# Minibinder mutations against a metalloenzyme domain-containing protein

The target is a metalloenzyme domain-containing protein.

Target sequence: MSEKVLLISIDGMRADSLEKANHPFIAKMMNNGSFTLHAQTVMPSVTLPCHMSMFHSVPPERHGITTNIYTPQVRPIVGLCEHLRANDKICGFFHNWAELRDLTRPGSLAFSCYSSGDIDYEKSNQFLTDSAIDYINKEKPDFTFLYLGNVDEVGHRYGWMSDEYMTSVYDSWACVERIAGAIPEEYTVIVTSDHGGHGRGHGTDQPEDMTIPILIQGRTTASGQEIGPASILDIAPTVASLLGLQSNKDWEGSCLL

Starting binder: LEKPFLFIPKHPIQEIDGEHHVYRVYKMAEDEYILVIYDKKTERAVYLYHFPKRALEELLAQV

Structure prediction before any mutation:
């Protein structure tokens, strides 16, 4: 019952990219845990709105964030990190997209690590991965969020499902493999994305933008089990449940496990 | 105060002891810097910023 959680968001990773990328850890994670390649994100399929829904378990029409510009909530809703902190859980963030600074309320995080993609987005992904490994092994946080931005960057630059995009998906899964293999077994690892994409963008209700994968592996998950209908709204309830907490009463998603 | 990660160099290149926070700067590579901010009450790192050398040089050139 005292599981800990690592949540990995690979920005812009399409669910149908996983088979084509064919990184061996994808299959390993699916065979050893629970998964779906048919989960749905929210509209607009845009990074901050989607992550707000991931963390608050409500659609954008309820949390009010419909662009990558945060606006203060008129009718506030408790987010995942606020819920965890109120229950004495320790949270850490590792990300390379500065706008995610607004995802949590002040005081909810014990540690926040931002790596600038101006260095290089792939190098930044690697730095964040190594930093999260060290932090988890040293501090044993209850919840860690790792956001990897290179896939989305490459998708905008070269096109979704291009050879460059597929390389970025593969390299992001190499990061997933490295951290999953380096942290204590009490950590359940969740890998998902905020949206897909098509052409050189996203933000539409087309299946390519809306369909996201969710893969969950931990010592308490069933092996090789395909999850039923799922939504990005289900992530926060699932994390809370893994940490032995009830969902906040205003959350609209459901635990996937 | 411990460095936040094992792969960071052993010694900061600069340390500033503020009233409420300690600031440490590390050089990772020729174009890679880290600023770590520690809370003095808890002695824990609370923020880490990883950034290119140019960002720091351009800001300092203005002052």
């Amino acid at each position: 019952m005292s599981e800990k959680v690592l949540l990995i968001s690979i920005d812009g990773m399409r669910a149908d990219s996983l088979e084509k990328a064919n990184h061996p850890f994808i299959a390993k994670m699916m065979n050893n845990g629970s998964f779906t390649l048919h989960a749905q994100t929210v509209m607009p399929s845009v990074t901050l709105p989607c992550h707000m829904s991931m963390f608050h378990s409500v659609p954008p029409e309820r949390h009010g964030i419909t662009t990558n510009i945060y606006t203060p909530q008129v009718r506030p809703i408790v987010g995942l990190c606020e819920h965890l902190r109120a229950n004495d859980k320790i949270c850490g963030f590792f990300h390379n997209w500065a706008e995610l600074r607004d995802l949590t309320r002040p005081g909810s995080l014990a540690f926040s690590c931002y790596s600038s993609g101006d260095i290089d987005y792939e190098k930044s992904n690697q730095f964040l991965t190594d930093s999260a490994i060290d932090y988890i092994n040293k501090e044993k946080p209850d919840f860690t969020f790792l956001y990897l931005g290179n896939v989305d960057e490459v998708g905008h630059r070269y096109g979704w499902m291009s050879d460059e995009y597929m390389t970025s998906v593969y390299d992001s899964w190499a990061c997933v493999e490295r951290i999953a293999g380096a942290i204590p077994e009490e950590y359940t690892v969740i890998v998902t994305s905020d949206h897909g994409g098509h052409g050189r963008g996203h933000g539409t209700d087309q299946p390519e933008d809306m369909t996201i994968p969710i893969l969950i592996q931990g010592r308490t998950t069933a092996s090789g089990q395909e999850i039923g209908p799922a939504s990005i709204l289900d992530i926060a309830p699932t994390v809370a449940s893994l940490l032995g907490l009830q969902s906040n009463k205003d959350w609209e998603g459901s635990c996937l496990l | 105060l411990e460095k936040p990660f094992l792969f960071i160099p052993k010694h900061p290149i600069q340390e500033i002891d503020g009233e409420h926070h300690v600031y440490r700067v590390y050089k990772m590579a020729e174009d890679e810097y880290i600023l770590v901010i520690y809370d003095k009450k808890t002695e824990r790192a609370v923020y880490l910023y990883h950034f290119p050398k140019r960002a720091l040089e351009e800001l300092l050139a203005q002052v």

All structures and outcomes here come from computation, not from experiment.

## F5D+R44K

What happens when two binder loop residues change together, Phe5 to aspartate and Arg44 to lysine?

Predicted binding is about the same, and the starting design remains the baseline. Phe5 rests against the target's Phe111, Ser131, Asp134 and Tyr135, whereas Asp5 puts a negative charge beside Asp134. Nearby binder residues also lose their bonds to target Asp134 and Lys138, while Lys44 preserves the salt bridge to target Glu139. The contacts do not explain why these losses cost so little.

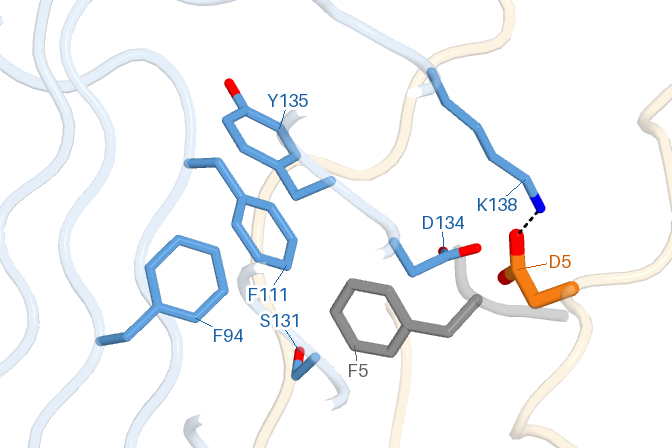
F5D, with the old side chain in gray, the new one in orange and target residues, including Phe111, Asp134 and Tyr135, in blue. In every panel, a dashed line is a polar contact in that particular model; some don't hold up in repeat predictions, and the text doesn't count them.

## K3L

Does leucine in place of the binder's loop residue Lys3 make a difference?

Predicted affinity holds roughly steady, so the baseline stays. Lys3 makes a backbone hydrogen bond to target Lys138, and Leu3 has no lasting contact with the target, which suggests that this bond is dispensable.

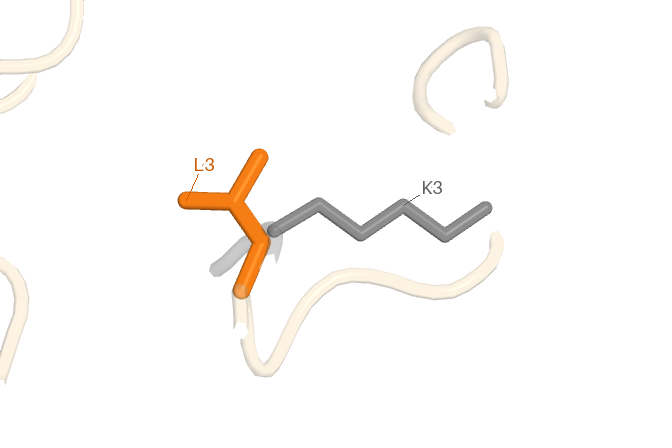
K3L, with no target residue near enough to be drawn.

## I34Y

How does the binder fare with tyrosine replacing Ile34 in its third strand?

This candidate comes out behind in the prediction and is dropped. Ile34 lies against target Phe127, but with tyrosine the binder cannot be placed reliably. The larger ring may not fit a space that suits a compact, branched side chain.

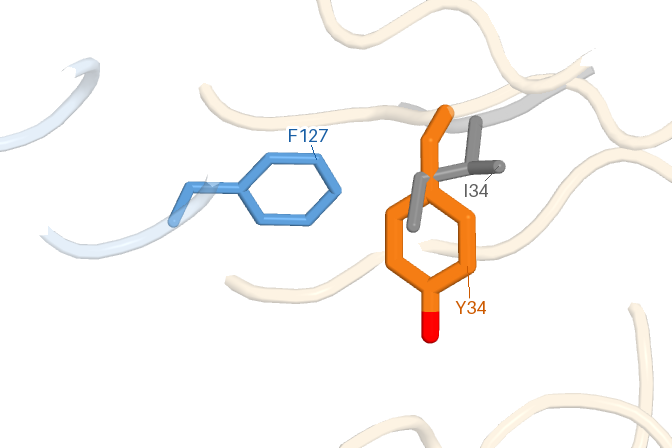
I34Y beside target Phe127.

## A55Q

What follows when Ala55, in the binder's first helix, becomes glutamine?

Predicted affinity increases, and A55Q enters the baseline. Alanine makes no consistent contact, while glutamine hydrogen-bonds to the target's Ser116 and Asp118. Its length and amide tip probably let it engage polar groups that a methyl cannot reach.

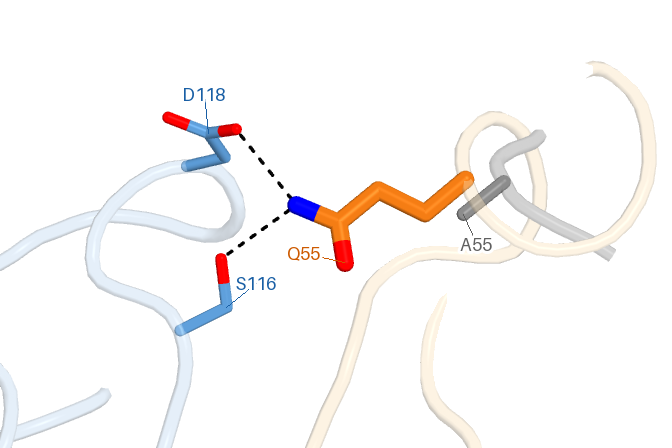
A55Q with target Ser116 and Asp118.

## F5H+H50M

What is the effect of histidine at binder loop position 5 together with methionine at position 50 in the fourth strand?

Predicted binding is greatly reduced, and neither mutation is kept. In the baseline, Phe5 sits against the target patch around Phe111 and Tyr135. His50 pairs its backbone with target Tyr114 and Ser116, hydrogen-bonds to Ser115, and presses against Ser115, Ile119 and Phe127. The candidate has no dependable modelled position. The earlier tolerance of Asp5 casts suspicion on H50M, but this pair cannot separate the effects.

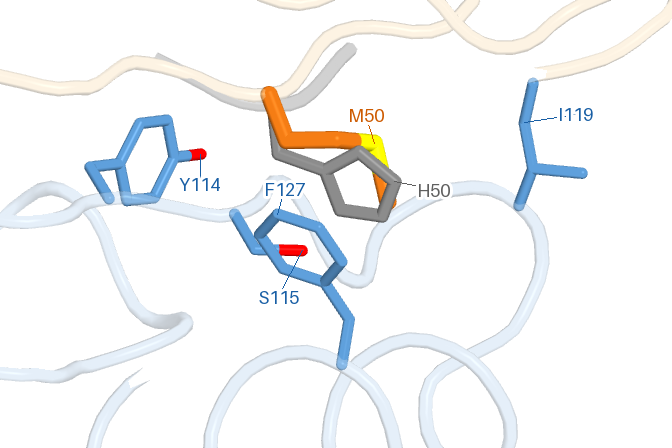
H50M among target Tyr114, Ser115, Ile119 and Phe127.

## L6S+Y47R

Where does a candidate land with serine for the binder's loop residue Leu6 and arginine for Tyr47 in the fourth strand?

It comes out far ahead in the prediction, and both mutations join the baseline. Leu6 only grazes target Asp134, whereas Ser6 hydrogen-bonds to it through both backbone and side chain. Arg47 lies against target Ser112 as tyrosine does, and binder Gln55 loses its bond to target Ser116. A hydroxyl suits an acidic neighbor, which may contribute, though neither mutation is tested alone.

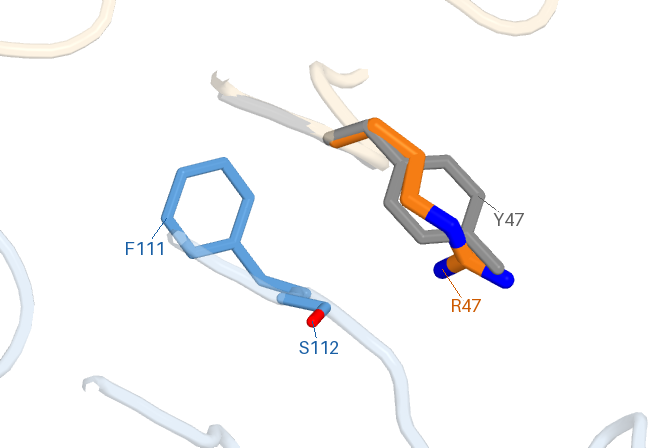
Y47R with target Phe111 and Ser112.

## Y49Q

What does glutamine do in place of Tyr49 in the binder's fourth strand?

Predicted affinity decreases sharply, so the baseline keeps tyrosine. Tyr49 leans on target Tyr114, and with glutamine the binder's placement becomes uncertain. A flexible amide is probably a poor substitute for a broad ring against an aromatic partner.

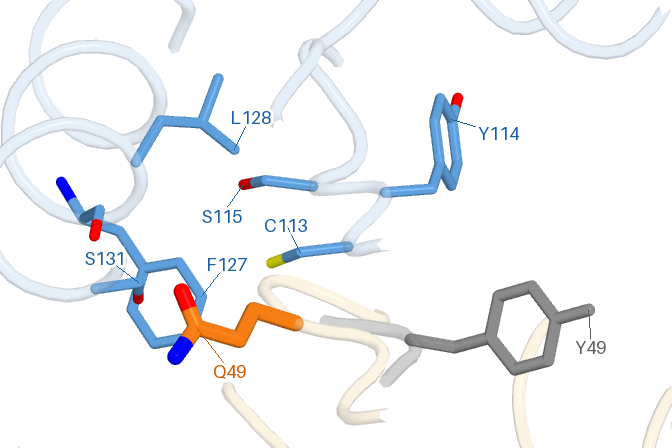
Y49Q laid onto the earlier design's pose, with target residues including Cys113, Tyr114 and Phe127.

## H50L

How does the prediction respond to leucine at the binder's fourth-strand position 50?

The candidate is expected to be a much weaker binder and is set aside. No trustworthy arrangement of the complex emerges. Leucine is hydrophobic enough for target Ile119 and Phe127, but it lacks histidine's flat ring and cannot hydrogen-bond to target Ser115 through its side chain. This site apparently needs more than a greasy residue.

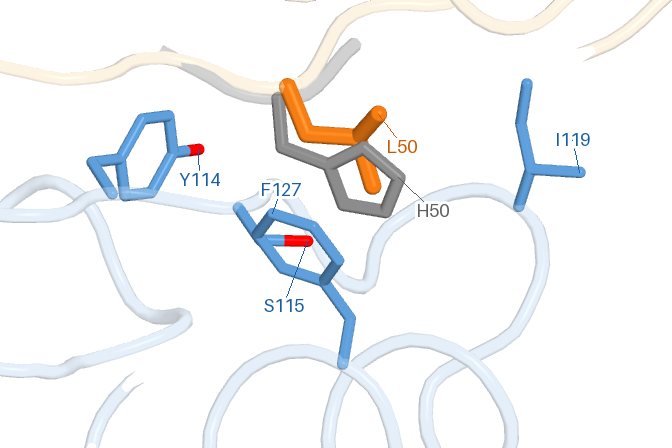
H50L with target Tyr114, Ser115, Ile119 and Phe127.

## F7Y+P52Y

What if the binder's loop residues Phe7 and Pro52 both become tyrosine?

The pair falls far behind in the prediction, leaving the baseline intact. Phe7 normally covers target Phe127, Asp130, Ser131 and Asp134, and Pro52 meets target Asp118 and Ile119. The mutated binder docks differently, with Tyr7 making no persistent contact and Tyr52 lying on target Ala110. Either the added hydroxyl or the exchange of a compact proline for a large ring could be responsible.

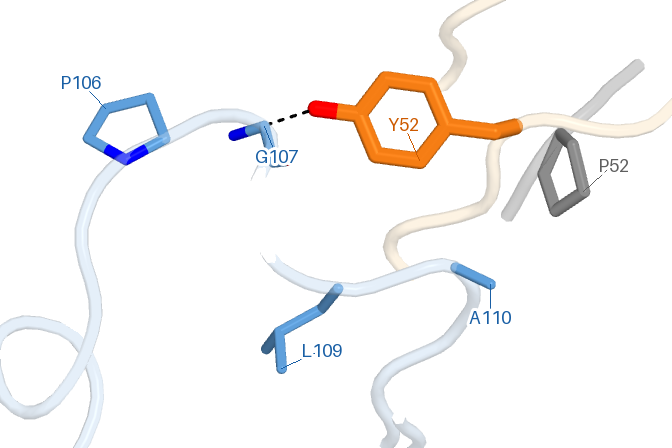
P52Y with the old binder laid onto the new pose, near target Pro106, Gly107, Leu109 and Ala110.

## F51V

What comes of exchanging Phe51, in the binder's fourth strand, for valine?

Predicted binding is greatly improved, making this the new baseline. Phe51 only brushes target Ser116 and Ile119, while Val51 settles against target Tyr114. Binder Arg47 gains a hydrogen bond to target Ser112 and Gln55 recovers its bond to target Ser116, although binder Arg54 loses its bond to the backbone of target Asp118. Valine favors strand geometry and may help the whole strand seat better.

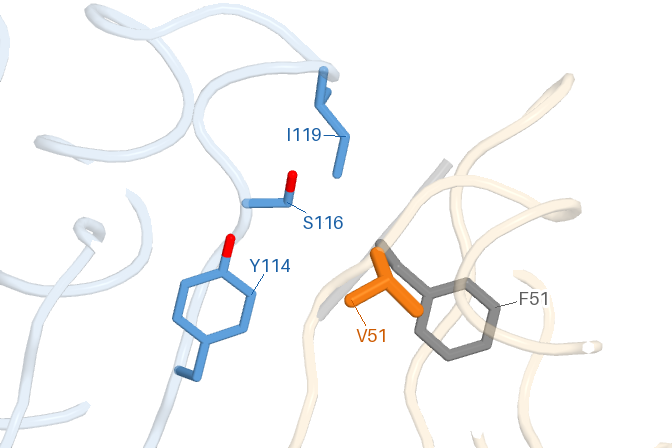
F51V with target Tyr114, Ser116 and Ile119.

## S6Y

Does anything shift when the binder's loop residue Ser6 becomes tyrosine?

Predicted binding is essentially unchanged, and serine stays. Tyr6 retains the backbone hydrogen bond to target Asp134 but gives up the side-chain bond. The serine hydroxyl therefore seems unnecessary here, a reason not to credit it with the gain from L6S+Y47R.

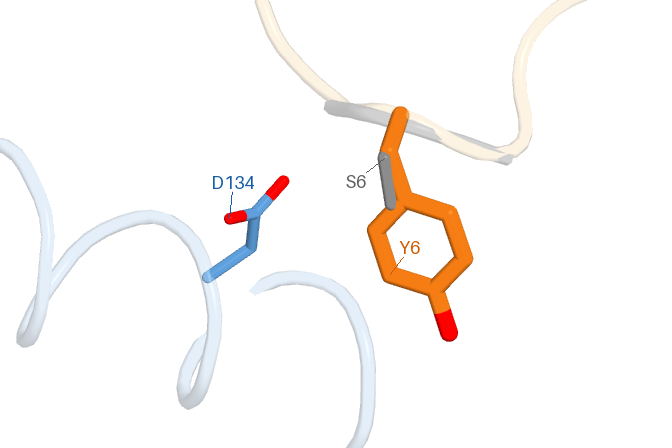
S6Y beside target Asp134.

## R44Q

How does glutamine compare with arginine at binder loop position 44?

The two come out about level in the prediction, and the baseline retains arginine. Its salt bridge with target Glu139 gives way to a glancing contact, so that charge pair probably adds little.

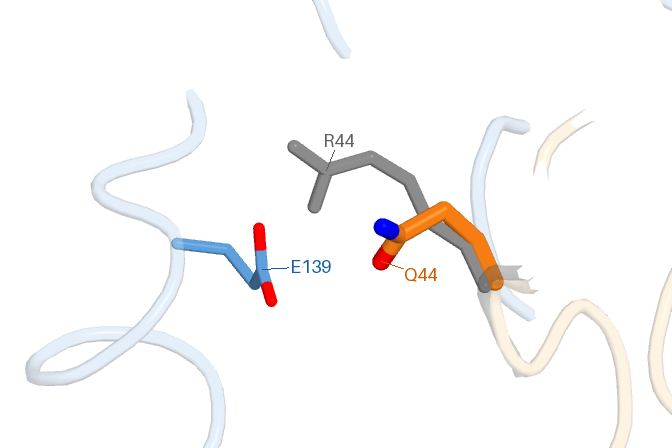
R44Q beside target Glu139.

## A45L+H50W

What results from leucine at binder loop position 45 combined with tryptophan at strand position 50?

Predicted affinity decreases steeply, and both mutations are discarded. Leu45 touches target Phe111, as alanine does. Trp50 preserves the backbone pairing and lies against target Ser115, Lys123 and Phe127, but loses the Ser115 hydrogen bond and the Ile119 contact. Binder Phe7 also parts from target Asp130. A need for histidine's size and polarity would fit all the substitutions at position 50, though A45L may share the blame.

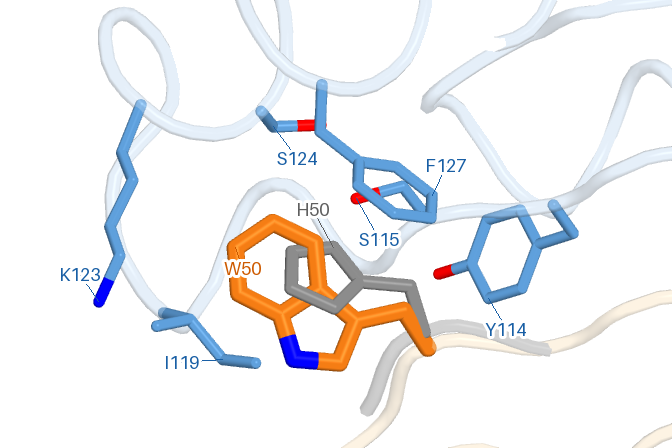
H50W among target residues including Ser115, Ile119, Lys123 and Phe127.

## V36I+R44K

What happens with isoleucine for Val36 in the binder's third strand and lysine for its loop residue Arg44?

The candidate is expected to bind about as well as the baseline, which stands. Neither residue at position 36 engages the target consistently, and Lys44 supplies the same positive charge for the salt bridge to target Glu139.

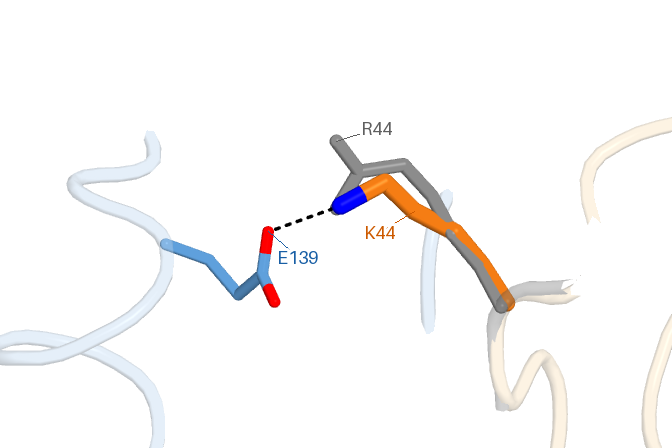
R44K beside target Glu139.

## F7Y+L48I

How does the binder do with tyrosine at loop position 7 and isoleucine for Leu48 in the fourth strand?

It is expected to be a far weaker binder, and the pair is not adopted. Leu48 nestles against target Phe111, Cys113 and Phe127 while pairing its backbone with Ser112 and Tyr114. In the candidate's altered pose, Ile48 contacts only Tyr114, and binder residue 7 moves from the target's Phe127 patch to Arg101. Branching nearer the backbone may spoil the fit at position 48, but F7Y appears in both candidates that dock differently, so the cause is unresolved.

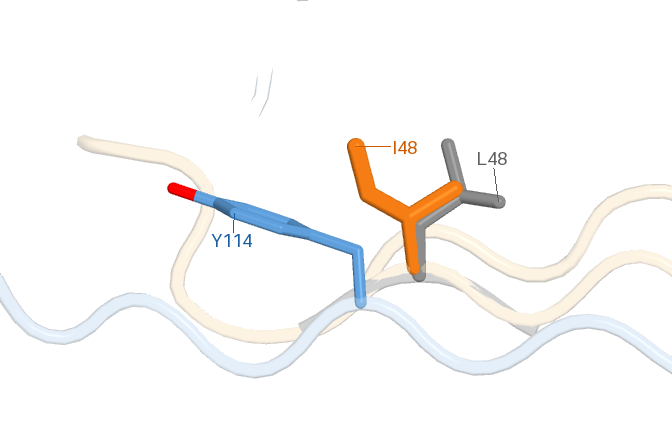
L48I with the old binder laid onto the new pose, beside target Tyr114.

## What this target wants from a binder

The best design carries L6S+Y47R+F51V+A55Q and comes out far ahead of the start in the prediction, with a confidently modelled interface.

Final binder: LEKPFSFIPKHPIQEIDGEHHVYRVYKMAEDEYILVIYDKKTERAVRLYHVPKRQLEELLAQV

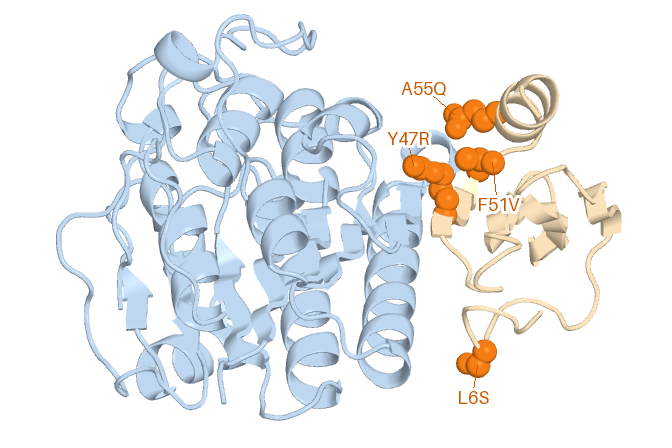
The final complex, with the target in pale blue, the binder in pale orange and side chains that differ from the start as orange spheres.

The predictions favor a binder strand whose residues 46, 48 and 50 pair backbone to backbone with target Ser112, Tyr114 and Ser116. Along it, they favor His50 for packing and hydrogen bonding at target Ser115, and aromatic Tyr49 with compact Val51 against target Tyr114. Binder Ile34, Phe7 and Leu48 provide hydrophobic cover for target Phe127, although the last two are never changed alone.

At the edges, the predictions favor polar side chains: Gln55 reaching target Ser116 and Asp118, and the combination of Ser6 and Arg47 near target Asp134 and Ser112. Binder positions 3, 6 and 44 accept other chemistry with little predicted effect, as do 5 and 36 when changed alongside R44K.

The predictions argue against replacing His50, putting glutamine at 49 or placing bulky rings at 34 or 51, and against F7Y combined with either P52Y or L48I.